Nanobody recognition of thioredoxin-disulfide reductase

The target was thioredoxin-disulfide reductase: MQTRYSETAPDRAELDALGGPVLVEFGTNWCGFCRAAQAPLAQAYADHPEVRHVKVEDGPGRRLGRSFGVKLWPTLVFMRDGKELARVVRPVDAGEIADGFARIDPPAA

The starting nanobody, numbered sequentially along its chain, was: QLQLVESGGGLVQAGGSMRLSCAASRNIIDYIMGWHRQAPGKQRELVAKIFGTITSYADSVKGRFTISRDNTKNTVYLQMNSLKVEDTAVYYCAAITIIGADEYWGQGTQVTVSS

In silico complex, binder last:
Amino acid sequence: MQTRYSETAPDRAELDALGGPVLVEFGTNWCGFCRAAQAPLAQAYADHPEVRHVKVEDGPGRRLGRSFGVKLWPTLVFMRDGKELARVVRPVDAGEIADGFARIDPPAA
Amino acid sequence: QLQLVESGGGLVQAGGSMRLSCAASRNIIDYIMGWHRQAPGKQRELVAKIFGTITSYADSVKGRFTISRDNTKNTVYLQMNSLKVEDTAVYYCAAITIIGADEYWGQGTQVTVSS
């Protein structure tokens, strides 16, 4: 699980080429809602350690966030094999985040 | 910890060709590998990058430069054809992880294109 929003982001095509389950998290390191989301995210993430975490800054002129239509921070985009299957905006608890993880990394049985 | 060493630079006449190599100290399969260049008095610019089969080029080099990689040798290449005087620069190899966004840079190799 990544702890900081990166100023450097992949192109959308590079992101979409990642295989398997991917969480893309958009936000900023100074955003109050982003900071508030980190504990519930960590709680939900503990059951899905294989999910790759791409944590990137968003803002005006940031092409990756624009390609997903991100309006509010944080936005969690749950992807598998280059396809968005769910998203959660400004999560308030670990349950809604866990539902997103289950969409991209379902239980084996 | 990832080390990048460029080679293949030098002096070449306009219209000529040159191939740059970037040897990596570790497996490069999970990195976005790229070539950047910096001409005197200019900002460093991305020239080309490769991730898997996905390639991207600056408009100024499209059709003239080709990036490729050999994962068995942990090496990235930049084939430069139809060279122009404005291609004169120090060329840097770079590796960037998608996960964690770590950046690694080589020392650079000088390319000089004479008219």

All structures and outcomes here were computed, and none was confirmed by experiment.

Our model suggested that the first edit, G52R in CDR2, enhanced recognition of the target. The glycine had made no steady contact, whereas the arginine hydrogen-bonded to the backbone of target A17. Reaching this helical residue apparently outweighed any repulsion from the target's own R52 nearby. The mutant became the parent sequence, the basis for further edits and comparisons.

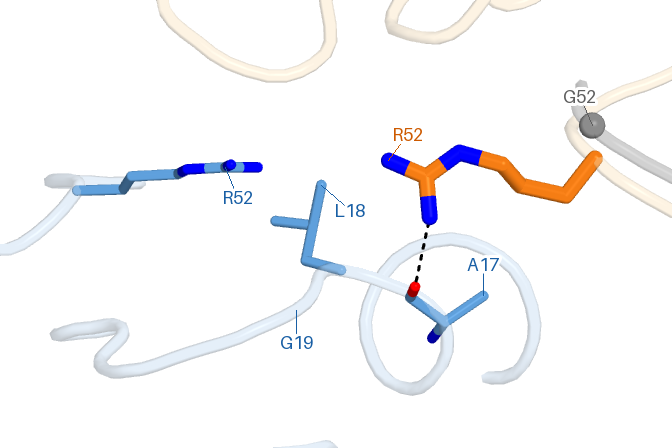
Binder edit G52R beside target A17, L18, G19 and R52, with the old side chain gray, the new one orange and target residues blue. Dashes in these pictures mark polar contacts in a single prediction; a bond that most other predictions lack is treated as absent in the text.

Mutant I98Y, in CDR3, behaved in the prediction as a severely compromised binder. The isoleucine had rested against target P10, E14, L18 and V54, but with tyrosine the nanobody could not be placed reliably. This largely nonpolar patch may have been a poor match for a rigid ring tipped with a hydroxyl. I98 was retained.

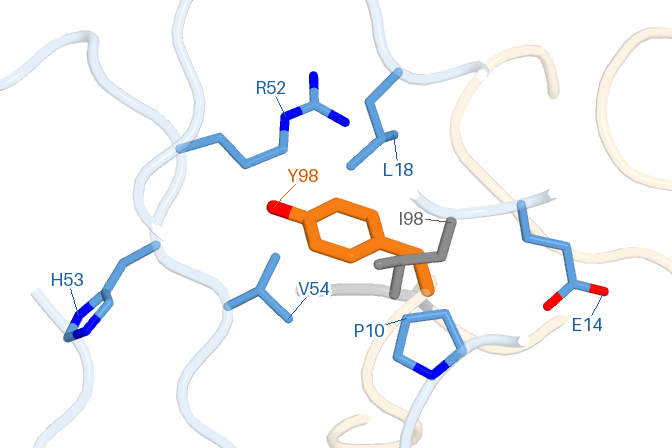
Binder edit I98Y among target P10, E14, L18 and V54.

The CDR2 pair F51D and R52T was flagged for a large predicted loss of affinity. Binder F51 had lain against target E14, A17 and L18, and binder R52 had bonded to the A17 backbone; the mutant had no dependable binding geometry. Aspartate near target E14 could have replaced packing with repulsion, although this mutant did not separate the two edits. Both were dropped.

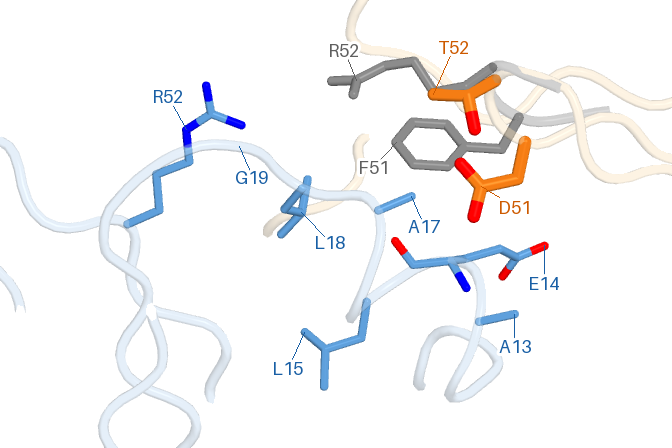
Binder edits F51D and R52T, laid onto the parent's pose, near target E14, A17 and L18.

The interaction made by the mutant carrying I54L in CDR2 and T97G in CDR3 was predicted to gain strength over the parent sequence. Leucine kept the isoleucine's contact with target A13 and extended to E14, while binder position 97 made no steady contact in either form. Elsewhere, binder I32 met target P10 and binder I99 met target L18. Better packing on the helix, a more flexible CDR3, or both could have contributed. The two edits were carried forward together.

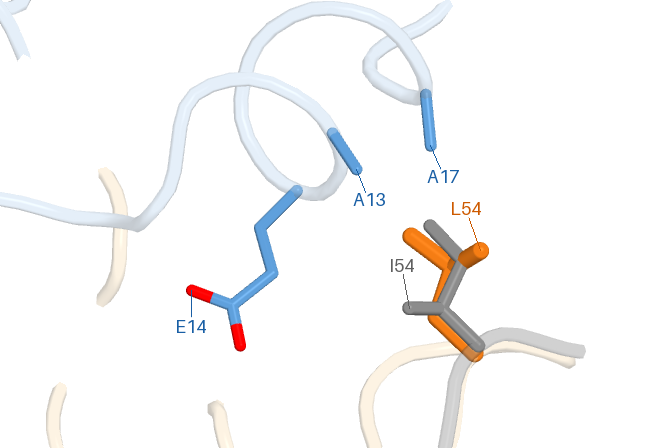
Binder edit I54L beside target A13, E14 and A17.

The model indicated that A101L, in CDR3, improved recognition. Alanine had only grazed target S6 and T8, whereas leucine settled against S6 and P10. Binder E103 also gained a hydrogen bond to target T8, although binder I99 lost touch with target L18. The longer nonpolar side chain probably spanned a gap to this target loop, and L101 joined the parent sequence.

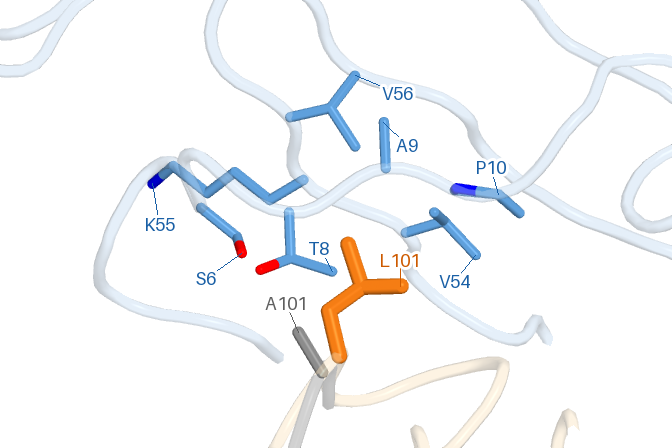
Binder edit A101L beside target S6, T8, A9 and P10.

The CDR3 double mutant I96Y and L101N was modelled as a much poorer binder and was set aside. Tyrosine lost the contact that I96 had made with target T8, and the bond from binder E103 to T8 disappeared too. Asparagine touched and hydrogen-bonded to target S6 but left P10. Binder I99 gained a backbone hydrogen bond to target Q2 and contact with L18, yet these additions apparently could not replace the hold on T8 and P10.

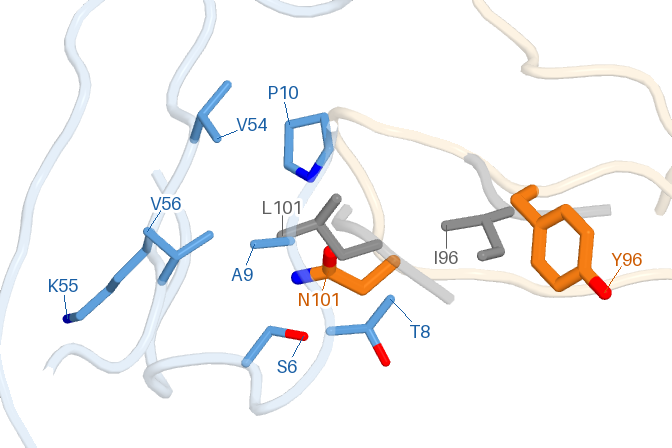
Binder edits I96Y and L101N near target S6, T8, A9 and P10.

For F51I, the calculation signalled a steep fall in affinity. The binder's phenylalanine had covered target E14 and L18, and with isoleucine no convincing complex emerged. Since both side chains are hydrophobic, the result suggested that the reach and flat face of the ring mattered as well. F51 stayed.

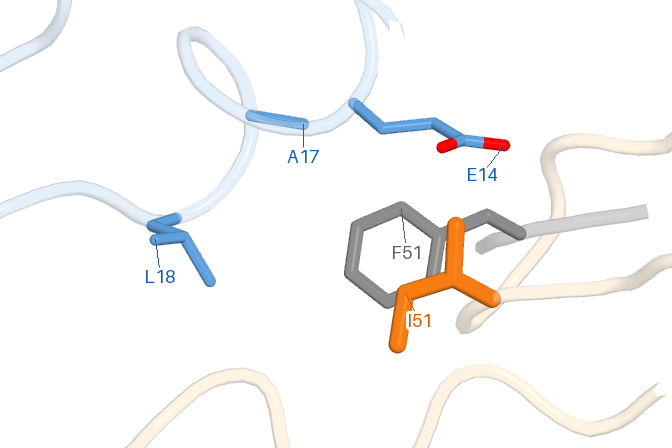
Binder edit F51I beside target E14, A17 and L18.

The L54V mutant was expected to bind about as strongly as the parent sequence. Valine held target A13 but gave up E14, and binder R52 lost its bond to target A17. Meanwhile, binder I99 picked up target L18 and binder L101 picked up target A9. These changes may have balanced out, and the parent sequence kept leucine.

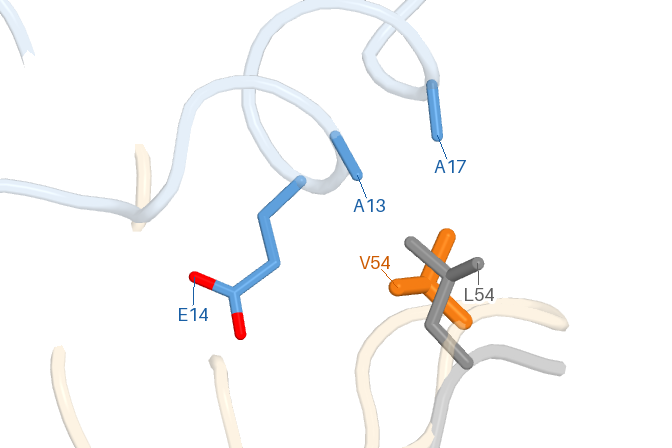
Binder edit L54V beside target A13, E14 and A17.

Our model suggested that L54K greatly hindered recognition. Lysine left target A13 and E14, where leucine had rested, and lay against A17 instead. It formed no salt bridge despite the nearby glutamate, so the position seemed to call for nonpolar contact with A13 more than for a complementary charge. The edit was not kept.

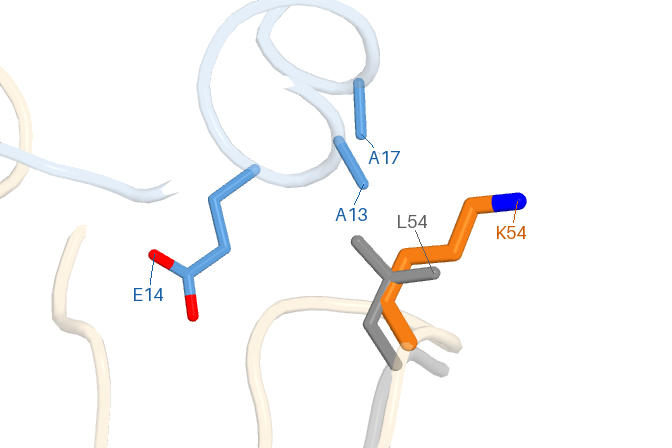
Binder edit L54K beside target A13, E14 and A17.

The mutant combining I98W and I99G in CDR3 behaved computationally as a compromised binder. Tryptophan kept the contacts of I98 with target P10, E14 and L18 and added L15, R52 and V54. Glycine, however, surrendered the packing of I99 against target R52 and merely brushed Q2. Binder R52 gained a bond to the backbone of target L18 and escaped the neighbouring positive charge, but binder I32 and I96 lost target P10 and T8, respectively. The bulky ring, the missing side chain, or both may have shifted the fit. Neither edit was adopted.

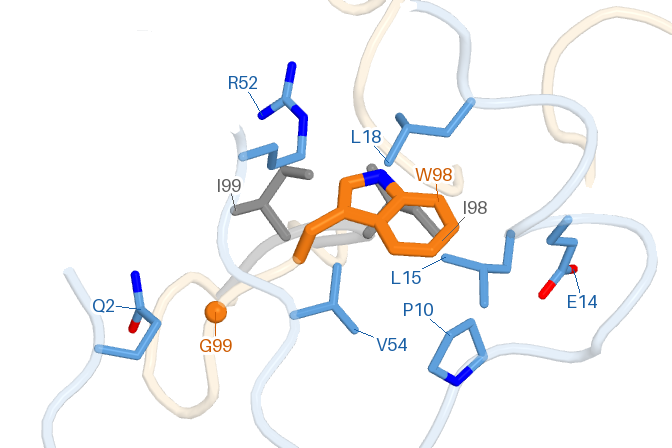
Binder edits I98W and I99G among target Q2, P10, E14, L15, L18, R52 and V54.

L101F was flagged for a predicted loss of affinity. Like leucine, phenylalanine touched target S6 and P10, and it also spread over T8, A9 and V56, while binder I99 gained target L18. However, binder I32 lost target P10, and both I96 and E103 of the binder lost target T8. The ring seemed to win its contacts at its neighbours' expense, and leucine remained.

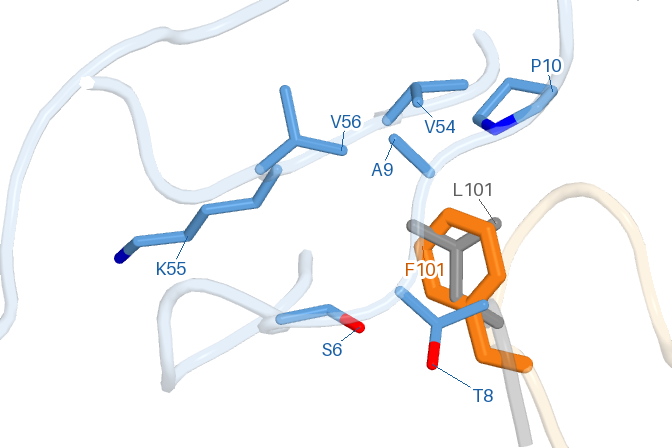
Binder edit L101F near target S6, T8, A9, P10 and V56.

The modelled interaction of the I99L mutant lost strength against the parent sequence. Both isomers leaned on target R52, so the local contacts did not explain the difference. The binder's R52 did lose its bond to target A17, but L54V had lost the same bond without an overall penalty. I99 was kept.

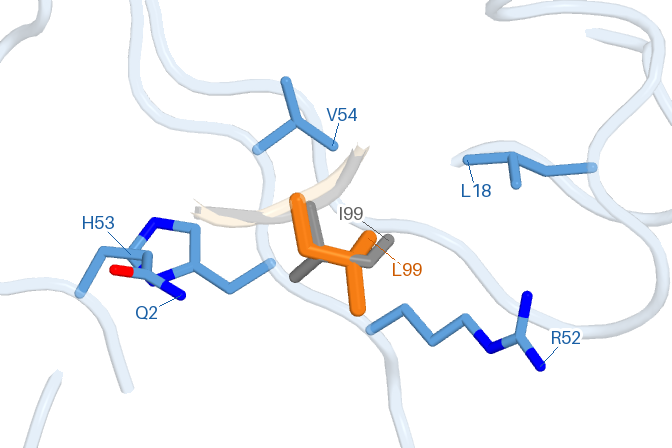
Binder edit I99L near target L18, R52, H53 and V54.

According to the model, I99L together with L101A sharply impaired recognition. Position 99 now only skimmed target Q2, L18 and the strand from R52 to K55, while alanine lost target P10 and scarcely reached S6. The binder's bond to target A17 and its contacts with T8 through I96 and E103 also vanished. The loss exceeded that of I99L alone, consistent with L101 helping to seat CDR3. The parent sequence was unchanged.

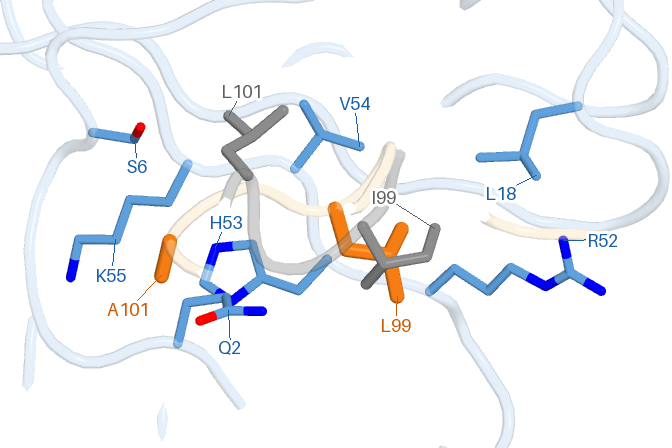
Binder edits I99L and L101A near target Q2, S6, L18 and R52 through K55.

The mutant bearing F51I and L101I emerged from the prediction as a far weaker binder. In the parent sequence, F51 had met target E14 and L18, and L101 had met target S6 and P10; the mutant could not be positioned with confidence. F51I alone had already been very damaging, so little could be learned about isoleucine at 101. Both edits were discarded.

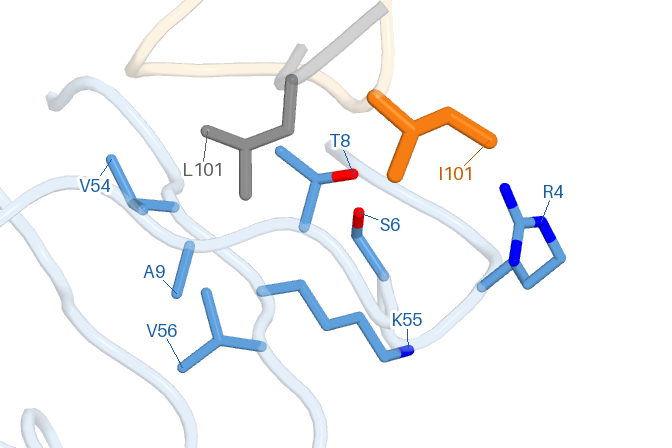
Binder edit L101I, laid onto the parent's pose, near target S6, T8, A9 and V56.

K49Y, in CDR2, drew a prediction of greatly reduced affinity. The lysine had formed salt bridges with target D11 and E14, and its replacement left no trustworthy arrangement of the complex. Neutral tyrosine could not supply that charge pairing, which probably explained the loss, although its bulk may also have interfered. K49 was retained.

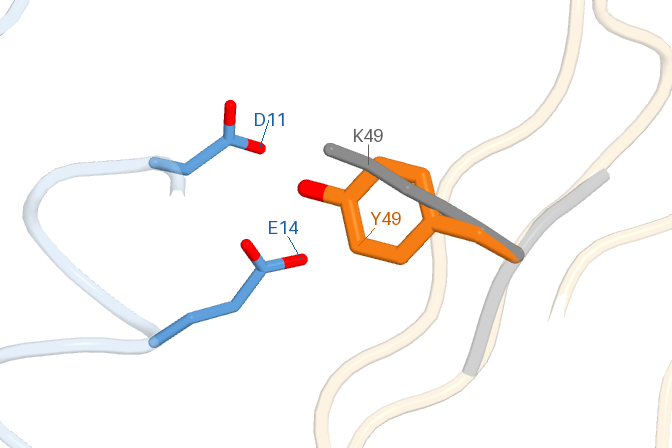
Binder edit K49Y, laid onto the parent's pose, beside target D11 and E14.

The computed interaction of the R52K mutant kept roughly the strength of the parent sequence. Lysine rested against target A17 in place of the arginine's hydrogen bond to that backbone. Reaching A17 with a long side chain therefore seemed more important than the particular bond. With no clear gain, the binder kept arginine.

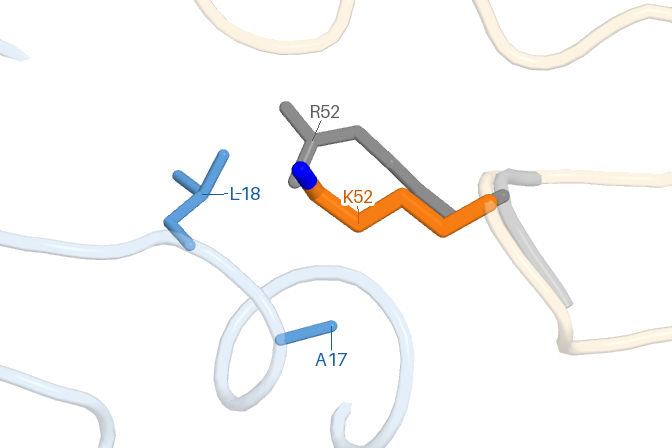
Binder edit R52K beside target A17 and L18.

Our model suggested that F51H severely hindered recognition. Where phenylalanine had packed against target E14 and L18, histidine yielded no reliable binding mode. Its smaller, more polar ring was presumably a poor partner for L18, implying that aromatic character alone was insufficient. Phenylalanine was kept.

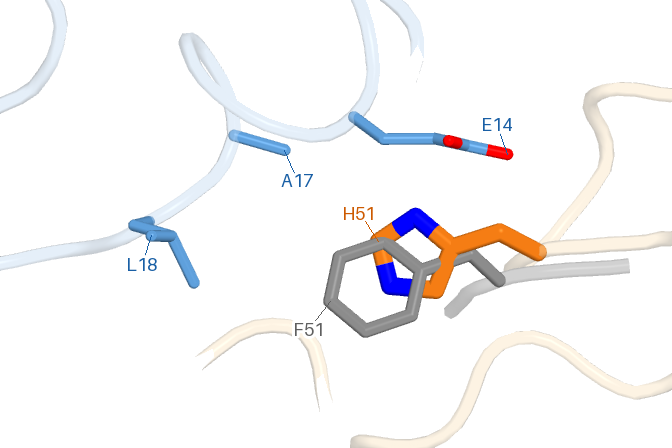
Binder edit F51H beside target E14, A17 and L18.

The best design carried G52R, I54L, T97G and A101L. It was predicted to bind far better than the starting nanobody, with moderate confidence in the modelled interface. Its sequence was: QLQLVESGGGLVQAGGSMRLSCAASRNIIDYIMGWHRQAPGKQRELVAKIFRTLTSYADSVKGRFTISRDNTKNTVYLQMNSLKVEDTAVYYCAAIGIIGLDEYWGQGTQVTVSS

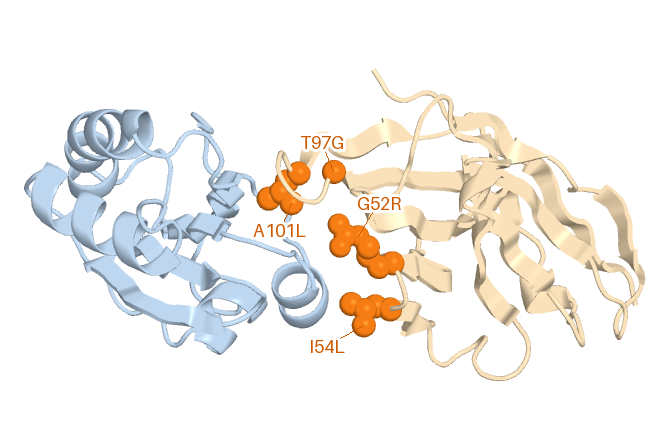
The whole final complex, with the target pale blue, the binder pale orange and the side chains that differ from the start as orange spheres.

Against this target, the predictions favored a binder that engaged both the surface from A13 to L18 and the loop from S6 to D11. In the binder's CDR2, they favored a positive K49 opposite target D11 and E14, and the large nonpolar ring of F51 over target E14 and L18. Position 52 suited arginine or lysine, long enough to reach target A17, and position 54 suited an aliphatic residue such as leucine or valine against target A13.

In CDR3, the preference was for medium-sized aliphatic side chains: I98 on target P10, E14 and L18, I99 on target R52, and L101 on target S6 and P10. Binder I96 and E103 held target T8, and I32 in CDR1 lay on target P10 and E14, although none of these was tested alone, nor was G97.

The predictions argued against trading the binder's K49 for tyrosine, making F51 smaller or more polar, placing lysine at 54, or introducing aromatic bulk at 98 or 101. Even the isomer leucine fell short at 99. Extra contacts at one position were no assurance of a better design when neighbouring residues lost theirs.